**Helix-packing mutations in a minibinder against an ester cyclase**

A single tryptophan lies on the open face of a β-sheet in this ester cyclase, with a tyrosine and a run of greasy residues close by on the neighbouring helix. A minibinder, a small helical protein of 74 residues, is modelled against that surface. The two sequences are as follows.

Target, ester cyclase: MTDRETTIRIAEQMDEFWNERNLALAEEFIAEEFVGHMIGDDDLHGRDEYTAWAEGVAAMFPDFELEFEPMFVEDELLCGQWTLTGTHEGLLPDLGIEPTGKEVEFSGLFIDRLADGRVVEMWHQIDYLTLMQQLGAISE

Binder, starting design: SIEEIVLEILDAFIKNSDDPIKGIKYAYEYLKELMKKAKDKKSFEEIIFGMKIVHKLQVHVIKKELKKQQKKKQ

Co-folded model of the target and the binder:
Amino acid sequence: MTDRETTIRIAEQMDEFWNERNLALAEEFIAEEFVGHMIGDDDLHGRDEYTAWAEGVAAMFPDFELEFEPMFVEDELLCGQWTLTGTHEGLLPDLGIEPTGKEVEFSGLFIDRLADGRVVEMWHQIDYLTLMQQLGAISE
Amino acid sequence: SIEEIVLEILDAFIKNSDDPIKGIKYAYEYLKELMKKAKDKKSFEEIIFGMKIVHKLQVHVIKKELKKQQKKKQ
């Protein structure tokens, strides 16, 4: 059973990991057997791939900041929306888009399953449509 | 139910057939509302299914919009 204090701690560690680039925190809040289901992409396995994912985001948007909006924090789940703001300065390898220099603001949805005070499984979706619009690749 | 999620997402596209970008944005907001209204973890199995549908639809819309950009350049 995951209590509210533990869920708040995980949310704070997630924020520090991503926004302060404190990548060592993955050892504390990401389970060793972690699986991330990146909808539309390959799964992530373990702490090293979770950390590599963050390094990839920083390569694409070096100045990124994330705002986390939790929406459901019961039944050993931490779920909500993130909003990324940043400047597109690195290759987007999944989309093959060279750096545009454009400022972006786009979001995604996450569903984190918690066990033993750590994230053990995640389902993750990105609003690629908004990202593509902000990069000027499609209109509106 | 899964069927209700599918029908709501499809309805968003039918109602917005002239503007598929608007349909995707509605479907994305619908998933957010389902998360806010969720009562237990069973709800999230259905929401995950909806996320997969919305992803496939947004890829479809993106490809369609990219073809429109290519035609305008030609």
């Amino acid at each position: 059973m995951t209590d509210r204090e533990t869920t708040i701690r995980i949310a704070e560690q997630m924020d520090e990991f991503w926004n302060e680039r404190n990548l060592a925190l993955a050892e504390e809040f990401i389970a060793e057997e972690f699986v991330g289901h990146m909808i539309g992409d390959d799964d992530l396995h373990g702490r090293d791939e979770y950390t590599a994912w963050a390094e990839g985001v920083a390569a694409m948007f070096p100045d990124f900041e994330l705002e986390f909006e939790p929406m459901f924090v019961e039944d050993e789940l931490l779920c909500g929306q993130w909003t990324l703001t940043g400047t597109h300065e690195g290759l987007l390898p999944d989309l093959g888009i060279e750096p545009t220099g454009k400022e972006v603001e786009f979001s995604g949805l996450f569903i984190d399953r918690l066990a033993d005070g750590r994230v053990v499984e995640m389902w993750h979706q990105i609003d690629y449509l908004t990202l593509m619009q902000q990069l000027g690749a499609i209109s509106e | 139910s899964i069927e209700e999620i599918v029908l709501e997402i499809l309805d968003a596209f039918i109602k917005n057939s002239d503007d598929p970008i608007k349909g995707i944005k509605y479907a994305y907001e619908y998933l957010k509302e389902l998360m806010k209204k969720a009562k237990d973890k069973k709800s999230f199995e259905e929401i995950i299914f909806g996320m997969k549908i919305v992803h496939k639809l947004q890829v479809h819309v993106i490809k369609k919009e990219l073809k429109k950009q290519q035609k305008k350049k030609q």

Every structure here, and every effect on binding, comes from a structure prediction model's scoring of the interface; nothing was measured.

The tryptophan is Trp123, and the binder covers its surroundings with two helices. In helix 2, Tyr28, Lys32 and Met35 face the target strands around Gly80, Gln81, Gly108 and Leu109. In helix 3, Phe44, Ile48 and Met51 lie over Leu77, Ile111 and Trp123, while His55, Gln58 and Ile62 reach the target's Tyr128 and Leu129. Gln69, near the end of the binder, hydrogen-bonds to Ser139. Helix 1 makes no notable contact. Each step below tests mutations on the running best, which at first is the starting design.

Step 1 makes I21H/I24R/M51N, and binding is predicted to weaken greatly, so the starting design is kept. Binder residues Ile21 and Ile24 both pack on the target's Leu129, and Met51 covers Ile39, Ile111, His124 and Gln125. With the mutations the model finds no placement it can trust, so the new contacts are unknown. A likely reason is that three greasy side chains give way to polar or charged ones on a largely greasy surface.

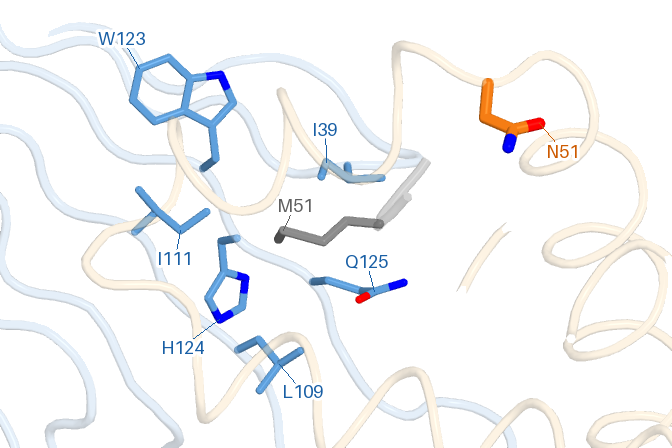
M51N, with the variant laid onto the earlier design's pose, near target residues Ile39, Leu109, Ile111, Trp123, His124 and Gln125; the old side chain is gray, the new one orange and the target's residues blue. These views use one predicted model apiece and draw its polar contacts as dashes; the description keeps to bonds found in a majority of the models.

Step 2 makes K39E/F44R/K52E on the starting design. The modelled interaction gets weaker, and the running best does not change. Phe44 sits among Phe72, Leu77, Cys79 and Ile111 of the target; Arg44 keeps Leu77 and Ile111 and adds Trp123, but comes close to the target's Arg113. Glu52 still packs on Ile39, and residue 39 makes only slight contact either way. The repulsion between two positive charges at Arg44 probably contributes.

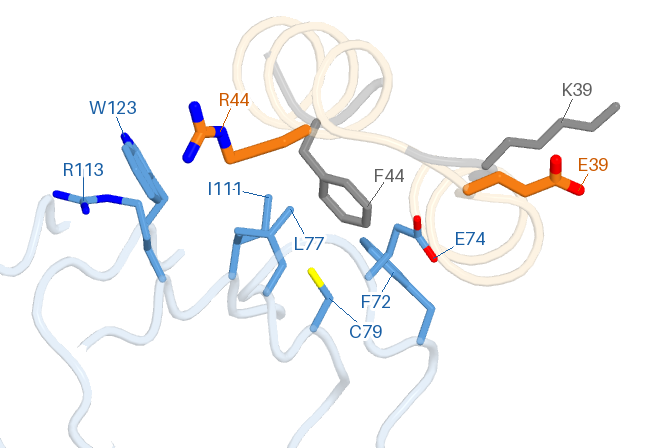
F44R and K39E, with target residues Phe72, Glu74, Leu77, Cys79, Ile111, Arg113 and Trp123.

Step 3 tests M35V/D40T/V54N, which is expected to hurt binding badly; the starting design stays in place. Met35 reaches Met71, Gly80, Leu109 and Ile111 of the target, whereas Val35 touches only Cys79 and Gly80. Asp40 gives up a slight contact with Phe72 and Asp75, and residue 54 merely grazes Gln125 before and after. The shorter valine probably leaves part of the strand surface uncovered.

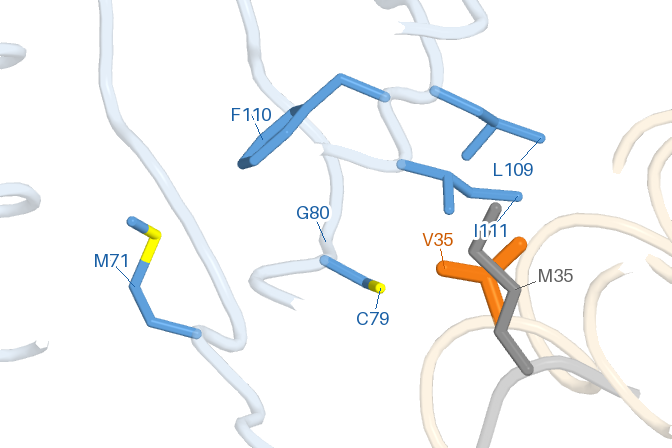
M35V, with target residues Met71, Cys79, Gly80, Leu109, Phe110 and Ile111.

Step 4 combines K25R/Y28A/H55Q and is predicted to weaken binding, so it is not carried forward. Arg25 gains a salt bridge with the target's Asp127 and hydrogen bonds to Thr130 and Gln133. Gln55 keeps Ile39 and Tyr128 and hydrogen-bonds to the backbone of Ile126. Tyr28, however, had packed on Leu109 and Asp127 and hydrogen-bonded to the backbone of Gly108, and Ala28 does little more than brush the surface. The new polar contacts seem not to make up for the lost aromatic ring.

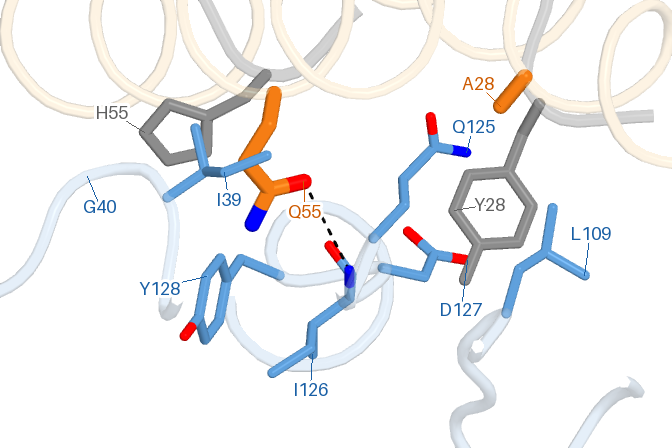
H55Q and Y28A, with target residues Ile39, Gly40, Leu109, Gln125, Ile126, Asp127 and Tyr128.

Step 5 makes Y28Q/D40K/I48Y, and the modelled interaction becomes much weaker; the starting design remains the running best. Gln28 packs on and hydrogen-bonds to the target's Asp127, but loses Leu109 and the bond to the backbone of Gly108. Tyr48 keeps Trp123 and exchanges Ile111 for Ile39, while Lys40 only grazes Phe72. At position 28, a polar side chain without a ring probably covers the greasy part of the site poorly.

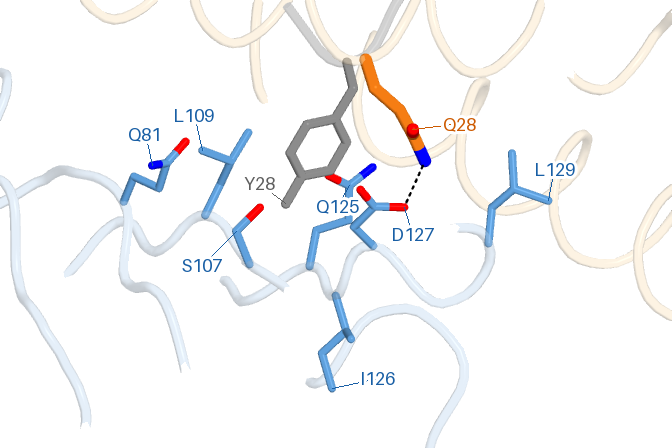
Y28Q, with target residues Gln81, Ser107, Leu109, Gln125, Ile126, Asp127 and Leu129.

Step 6 introduces I21P/V54F. Binding is predicted to strengthen, and the double mutant becomes the running best. Pro21, near the start of helix 2, still packs on the target's Leu129. Val54 had only skimmed Gln125, and Phe54 packs on it. Some contacts elsewhere are lost, including those of Leu31 with Leu109 and of Phe44 with Phe72. The larger side chain at 54 may account for the gain, but the two mutations are not tested apart.

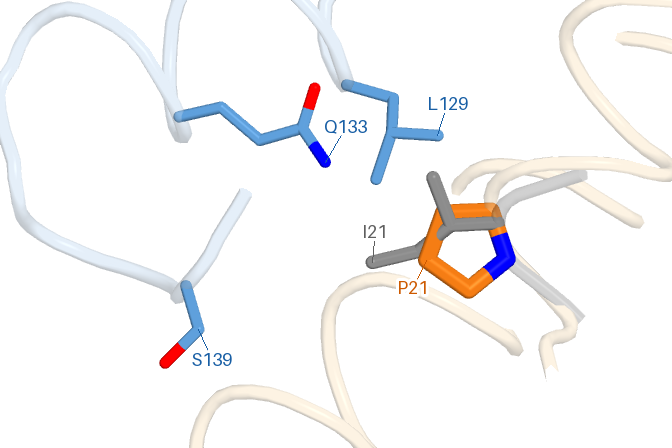
I21P, with target residues Leu129, Gln133 and Ser139.

Step 7 applies I24L/F54L/Q69F to this new running best, and binding is predicted to diminish strongly, so none is kept. Leu24 and Leu54 hold the same contacts as before, with Leu129 and Gln125 of the target. Gln69 had packed on Ile138 and hydrogen-bonded to Ser139; Phe69 packs on Gly136 and Ala137 instead. His55 also loses Tyr128, and Ile62 loses Met132. Phenylalanine cannot replace the hydrogen bond to Ser139, which is one plausible cause.

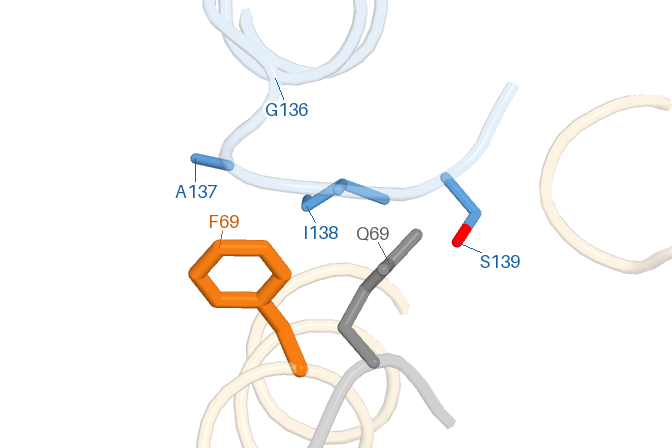
Q69F, with target residues Gly136, Ala137, Ile138 and Ser139.

Step 8 makes E8K/Y28W/M35L, and predicted binding stays about level; the running best is retained. Residue 8, in helix 1, touches nothing in either form. Trp28 gives up Tyr28's hydrogen bonds to Gln81 and the backbone of Gly108, but keeps Gly108, Leu109 and Asp127 and adds Gln125 and Ile126. Leu35 holds all of Met35's contacts and adds Ile111. The wider packing of the larger ring may offset the lost hydrogen bonds.

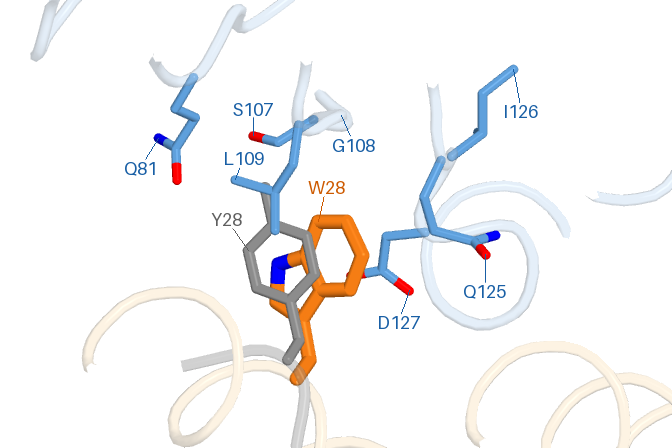
Y28W, with target residues Gln81, Ser107, Gly108, Leu109, Gln125, Ile126 and Asp127.

Step 9 pairs M35L/H55Q and is expected to hurt binding severely, so the step 6 design is kept. The whole binder shifts on the target. Leu35 loses steady contact altogether, and Tyr28 loses Gln81, Leu109 and Asp127, while Ile2 of helix 1 now packs on Leu77. Gln55 still meets Ile39 and Tyr128 and hydrogen-bonds to Gln125. With so broad a shift, the contacts do not show which mutation is responsible.

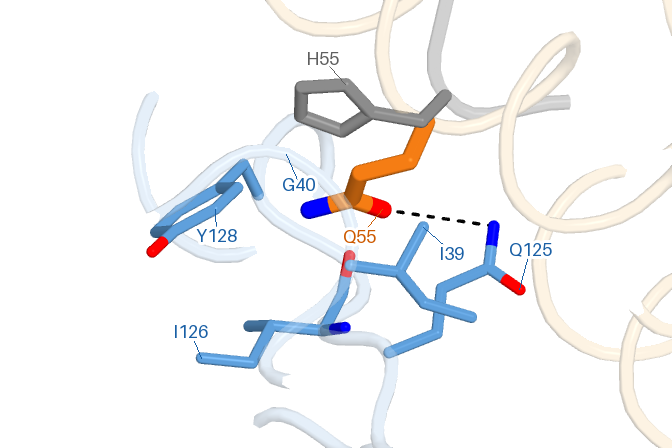
H55Q, with target residues Ile39, Gly40, Gln125, Ile126 and Tyr128.

Step 10 tests V6I/M35L, again with a large predicted loss of binding and no change to the running best. The binder shifts here too: Leu35 has no steady partner, Tyr28 loses the same three contacts, and helix 1 approaches the target, with Ile6 on Ile111 and Ile2 on Leu77 and Cys79. Leu35 kept its place in step 8 beside Trp28, so leucine may depend on that tryptophan, though the other mutations differ as well.

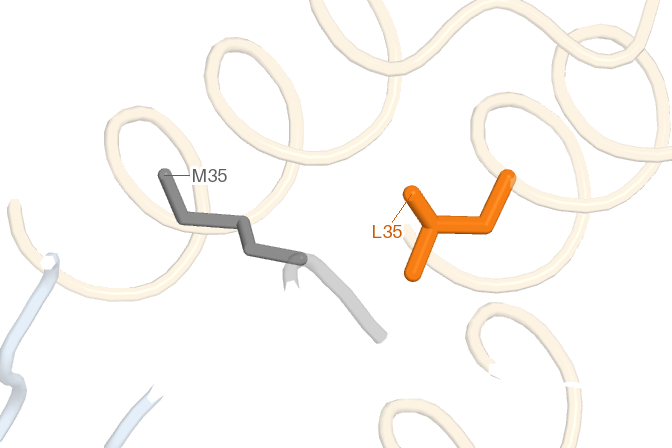
M35L, with the old binder laid onto the new pose; no target residue is close enough to be drawn.

Step 11 makes M51Q/Q69H, and the modelled interaction gets far weaker, leaving the running best as it was. Met51 packs on Ile39, Leu109, Ile111 and Gln125 of the target; Gln51 retains only Gln125, to which its backbone also hydrogen-bonds. His69 trades the bond to Ser139 for one to the backbone of Gly136. The polar glutamine is probably a poor substitute for methionine among these greasy residues.

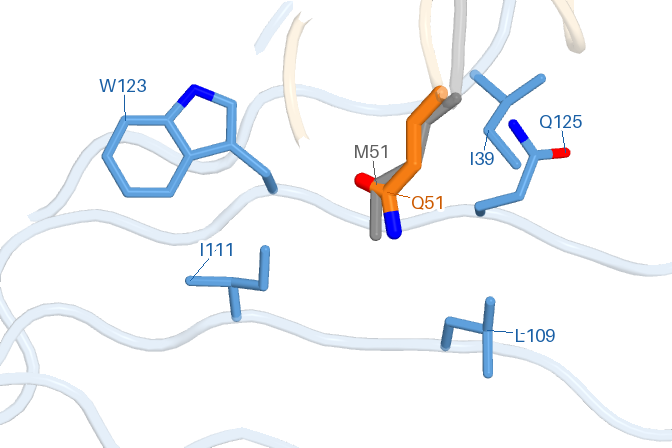
M51Q, with target residues Ile39, Leu109, Ile111, Trp123 and Gln125.

Step 12 combines K32E/A38L/K52M and is predicted to weaken binding by a wide margin; nothing is adopted. Glu32 keeps the hydrogen bond to the target's Gln81 but loses Leu109, perhaps because it is shorter than lysine. Leu38 gains contact with Glu74 and Leu77, and Met52 stays on Ile39. Nearby, Ile48 loses Ile111. These modest changes do not fully explain so large a drop.

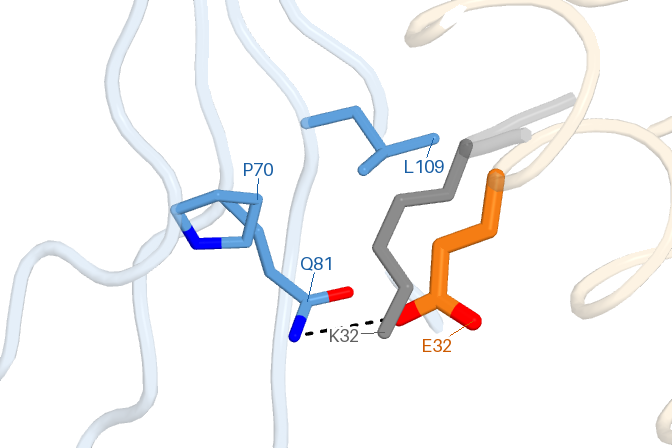
K32E, with target residues Pro70, Gln81 and Leu109.

Step 13 makes K32F/K36F/M51Q, and binding is again predicted to diminish greatly, so the running best stands. Phe32 packs on Pro70, Gln81 and Leu109, yet it cannot form Lys32's hydrogen bond to Gln81, a likely part of the cost. Phe36 meets Phe72 just as Lys36 did. Gln51 merely skims the residues that Met51 had covered, and Lys52 loses Ile39.

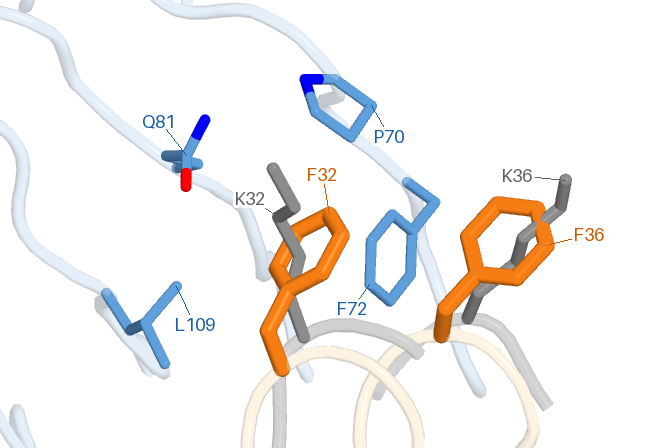
K32F and K36F, with target residues Pro70, Phe72, Gln81 and Leu109.

Step 14 tests M51L/H55F, which is expected to hurt binding badly and is dropped. Met51 covers Ile39, Leu109, Ile111 and Gln125, and His55 packs on Ile39, Gly40 and Tyr128. The model gives no trustworthy placement for the variant, so the contacts offer no explanation. Both replacements are hydrophobic, which shows that greasiness alone does not secure these positions in the predictions.

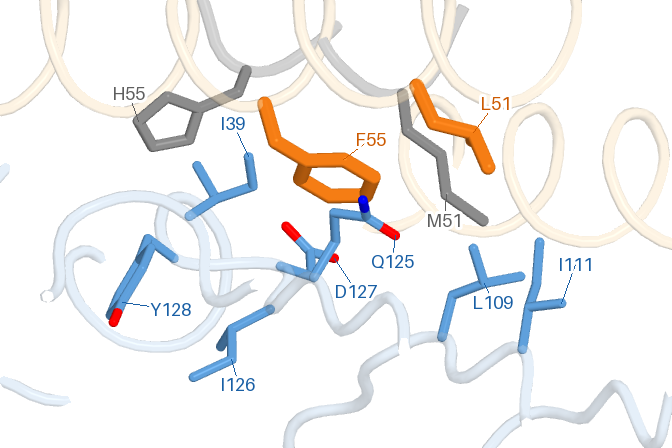
M51L and H55F, with target residues Ile39, Leu109, Ile111, Gln125, Ile126, Asp127 and Tyr128.

Step 15 makes L31V/F44V/I47V, and predicted binding is essentially unchanged; the step 6 design is still the one carried on. Val44 loses Phe44's contacts with Glu74 and Cys79 but keeps Leu77 and Ile111 and gains Phe72. Val31 and Val47 settle on Leu109 and Ile111, which their predecessors barely reached. The small greasy side chains apparently fit well enough to balance what is lost.

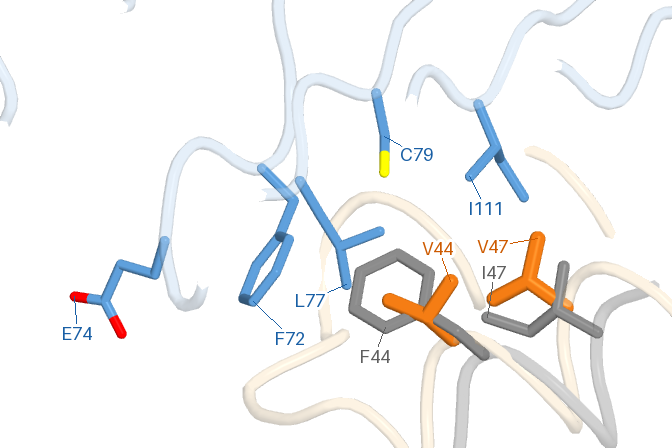
F44V and I47V, with target residues Phe72, Glu74, Leu77, Cys79 and Ile111.

Step 16 brings together Y28W/M35L/F44V. Binding is predicted to strengthen, and all three mutations enter the running best. Trp28 hydrogen-bonds to the target's Ser107 and packs on Gly108, Leu109, Gln125, Ile126 and Asp127. Leu35 packs on Met71, Cys79 and Gly80, and Val44 on Phe72, Leu77 and Ile111. Since Y28W/M35L gave no gain in step 8, nor F44V in step 15, each time with other partners, the benefit may lie in the combination.

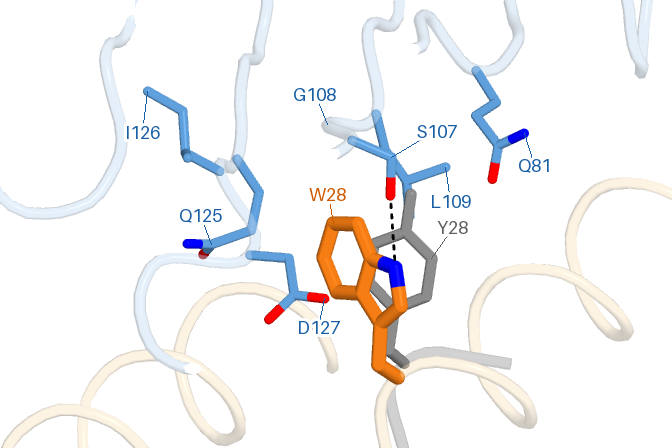
Y28W, with target residues Gln81, Ser107, Gly108, Leu109, Gln125, Ile126 and Asp127.

Step 17 adds A38M/I48S/Q58W to that design, and the modelled interaction weakens greatly, so the step 16 design is kept. Met38 gains Glu74, Leu77, Cys79 and Ile111, while Ser48 loses Ile111 and keeps Trp123. Gln58 had hydrogen-bonded to the backbone of Ile126, Tyr128 and Leu129; Trp58 only packs on Tyr128. Losing those three bonds is the most evident cost.

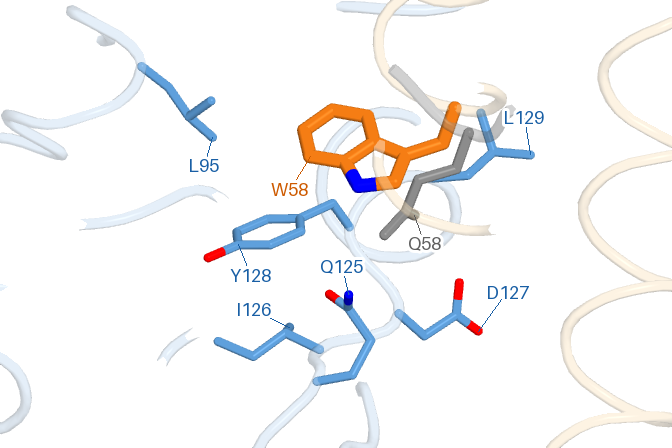
Q58W, with target residues Leu95, Gln125, Ile126, Asp127, Tyr128 and Leu129.

Step 18 makes I24V/F54I/I62T and is predicted to weaken binding; the running best is unchanged. Val24 stays on Leu129, but Ile54 hardly meets Gln125, and Thr62 keeps Met132 while losing Tyr128 and Leu129. Trp28 also loses its hydrogen bond to Ser107. Threonine, smaller and more polar than isoleucine, probably suits this greasy patch less well.

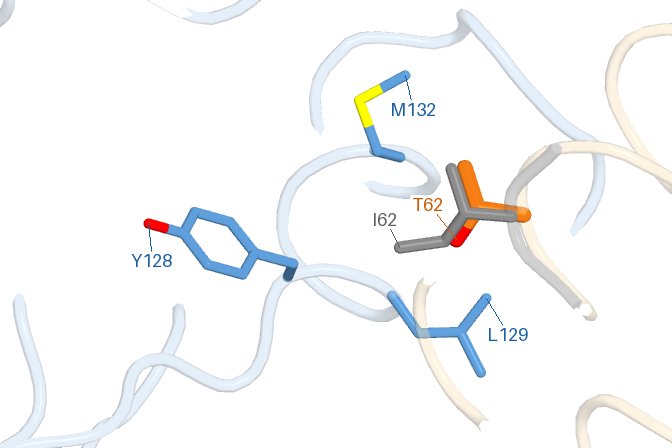
I62T, with target residues Tyr128, Leu129 and Met132.

Step 19 tests L35V/I62F/Q69F, and binding is expected to suffer heavily, so the mutations are rejected. Val35 keeps Gly80 and gains Leu109 but loses Met71 and Cys79. Phe62 exchanges Tyr128 for Ile138, and Phe69 packs on Ala137 and Ile138 without the hydrogen bond to Ser139. That lost bond is again a plausible contributor, though the three changes cannot be separated.

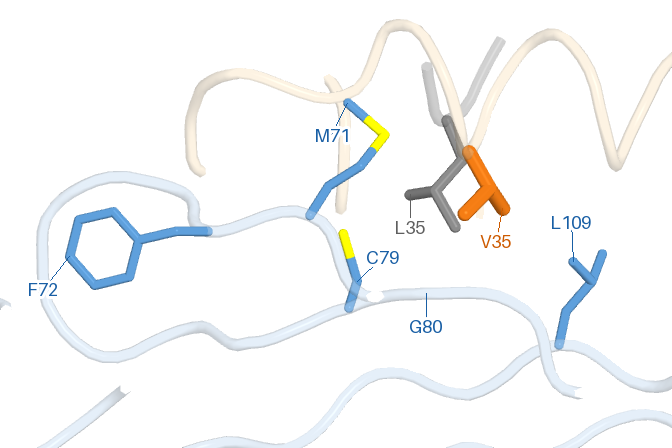
L35V, with target residues Met71, Phe72, Cys79, Gly80 and Leu109.

The best design overall is therefore the one from step 16, which carries I21P/Y28W/M35L/F44V/V54F and is predicted to bind more strongly than the starting design.

Binder, final design: SIEEIVLEILDAFIKNSDDPPKGIKYAWEYLKELLKKAKDKKSVEEIIFGMKIFHKLQVHVIKKELKKQQKKKQ

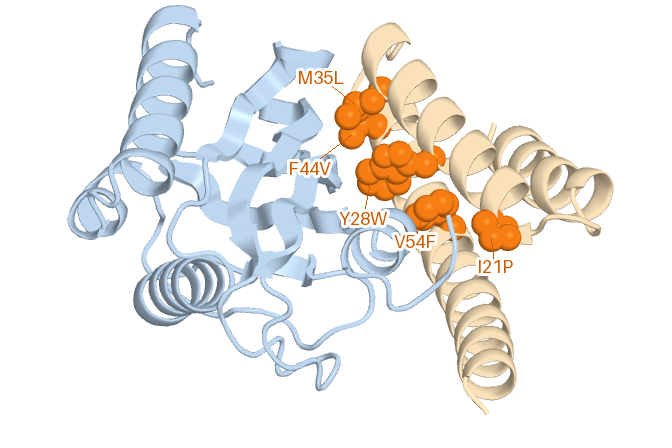
The whole final complex, with the target in pale blue, the binder in pale orange and the side chains that differ from the start as orange spheres.

Taken together, the predictions favor a binder that lays two helices over the sheet and the Tyr128 helix and matches each part of the site with its own chemistry. Position 28 wants a large aromatic side chain over Leu109 and Asp127: tyrosine and tryptophan both serve, while alanine and glutamine appear in weaker variants. Position 35 wants a greasy side chain longer than valine, and leucine does well only alongside Trp28. Position 44 wants a greasy side chain, where compact valine is accepted and arginine, near the target's Arg113, is best avoided. Position 51 is most safely left as methionine, since asparagine, glutamine and leucine all occur in much weaker variants. Phenylalanine is the favored choice at 54, against Gln125.

Polar contacts matter at the edges. The predictions favor keeping Lys32 for Gln81, Gln58 for the backbone of the Ile126 to Leu129 stretch, and Gln69 for Ser139, and they give no support for replacing His55. Isoleucine at 62 suits Tyr128, Leu129 and Met132 better than the threonine or phenylalanine tried there. Most of these mutations were tested in groups, so the advice for any single position remains tentative. The broader caution is firmer: added contacts did not reliably bring stronger predicted binding, especially when an established hydrogen bond or greasy contact was given up for them.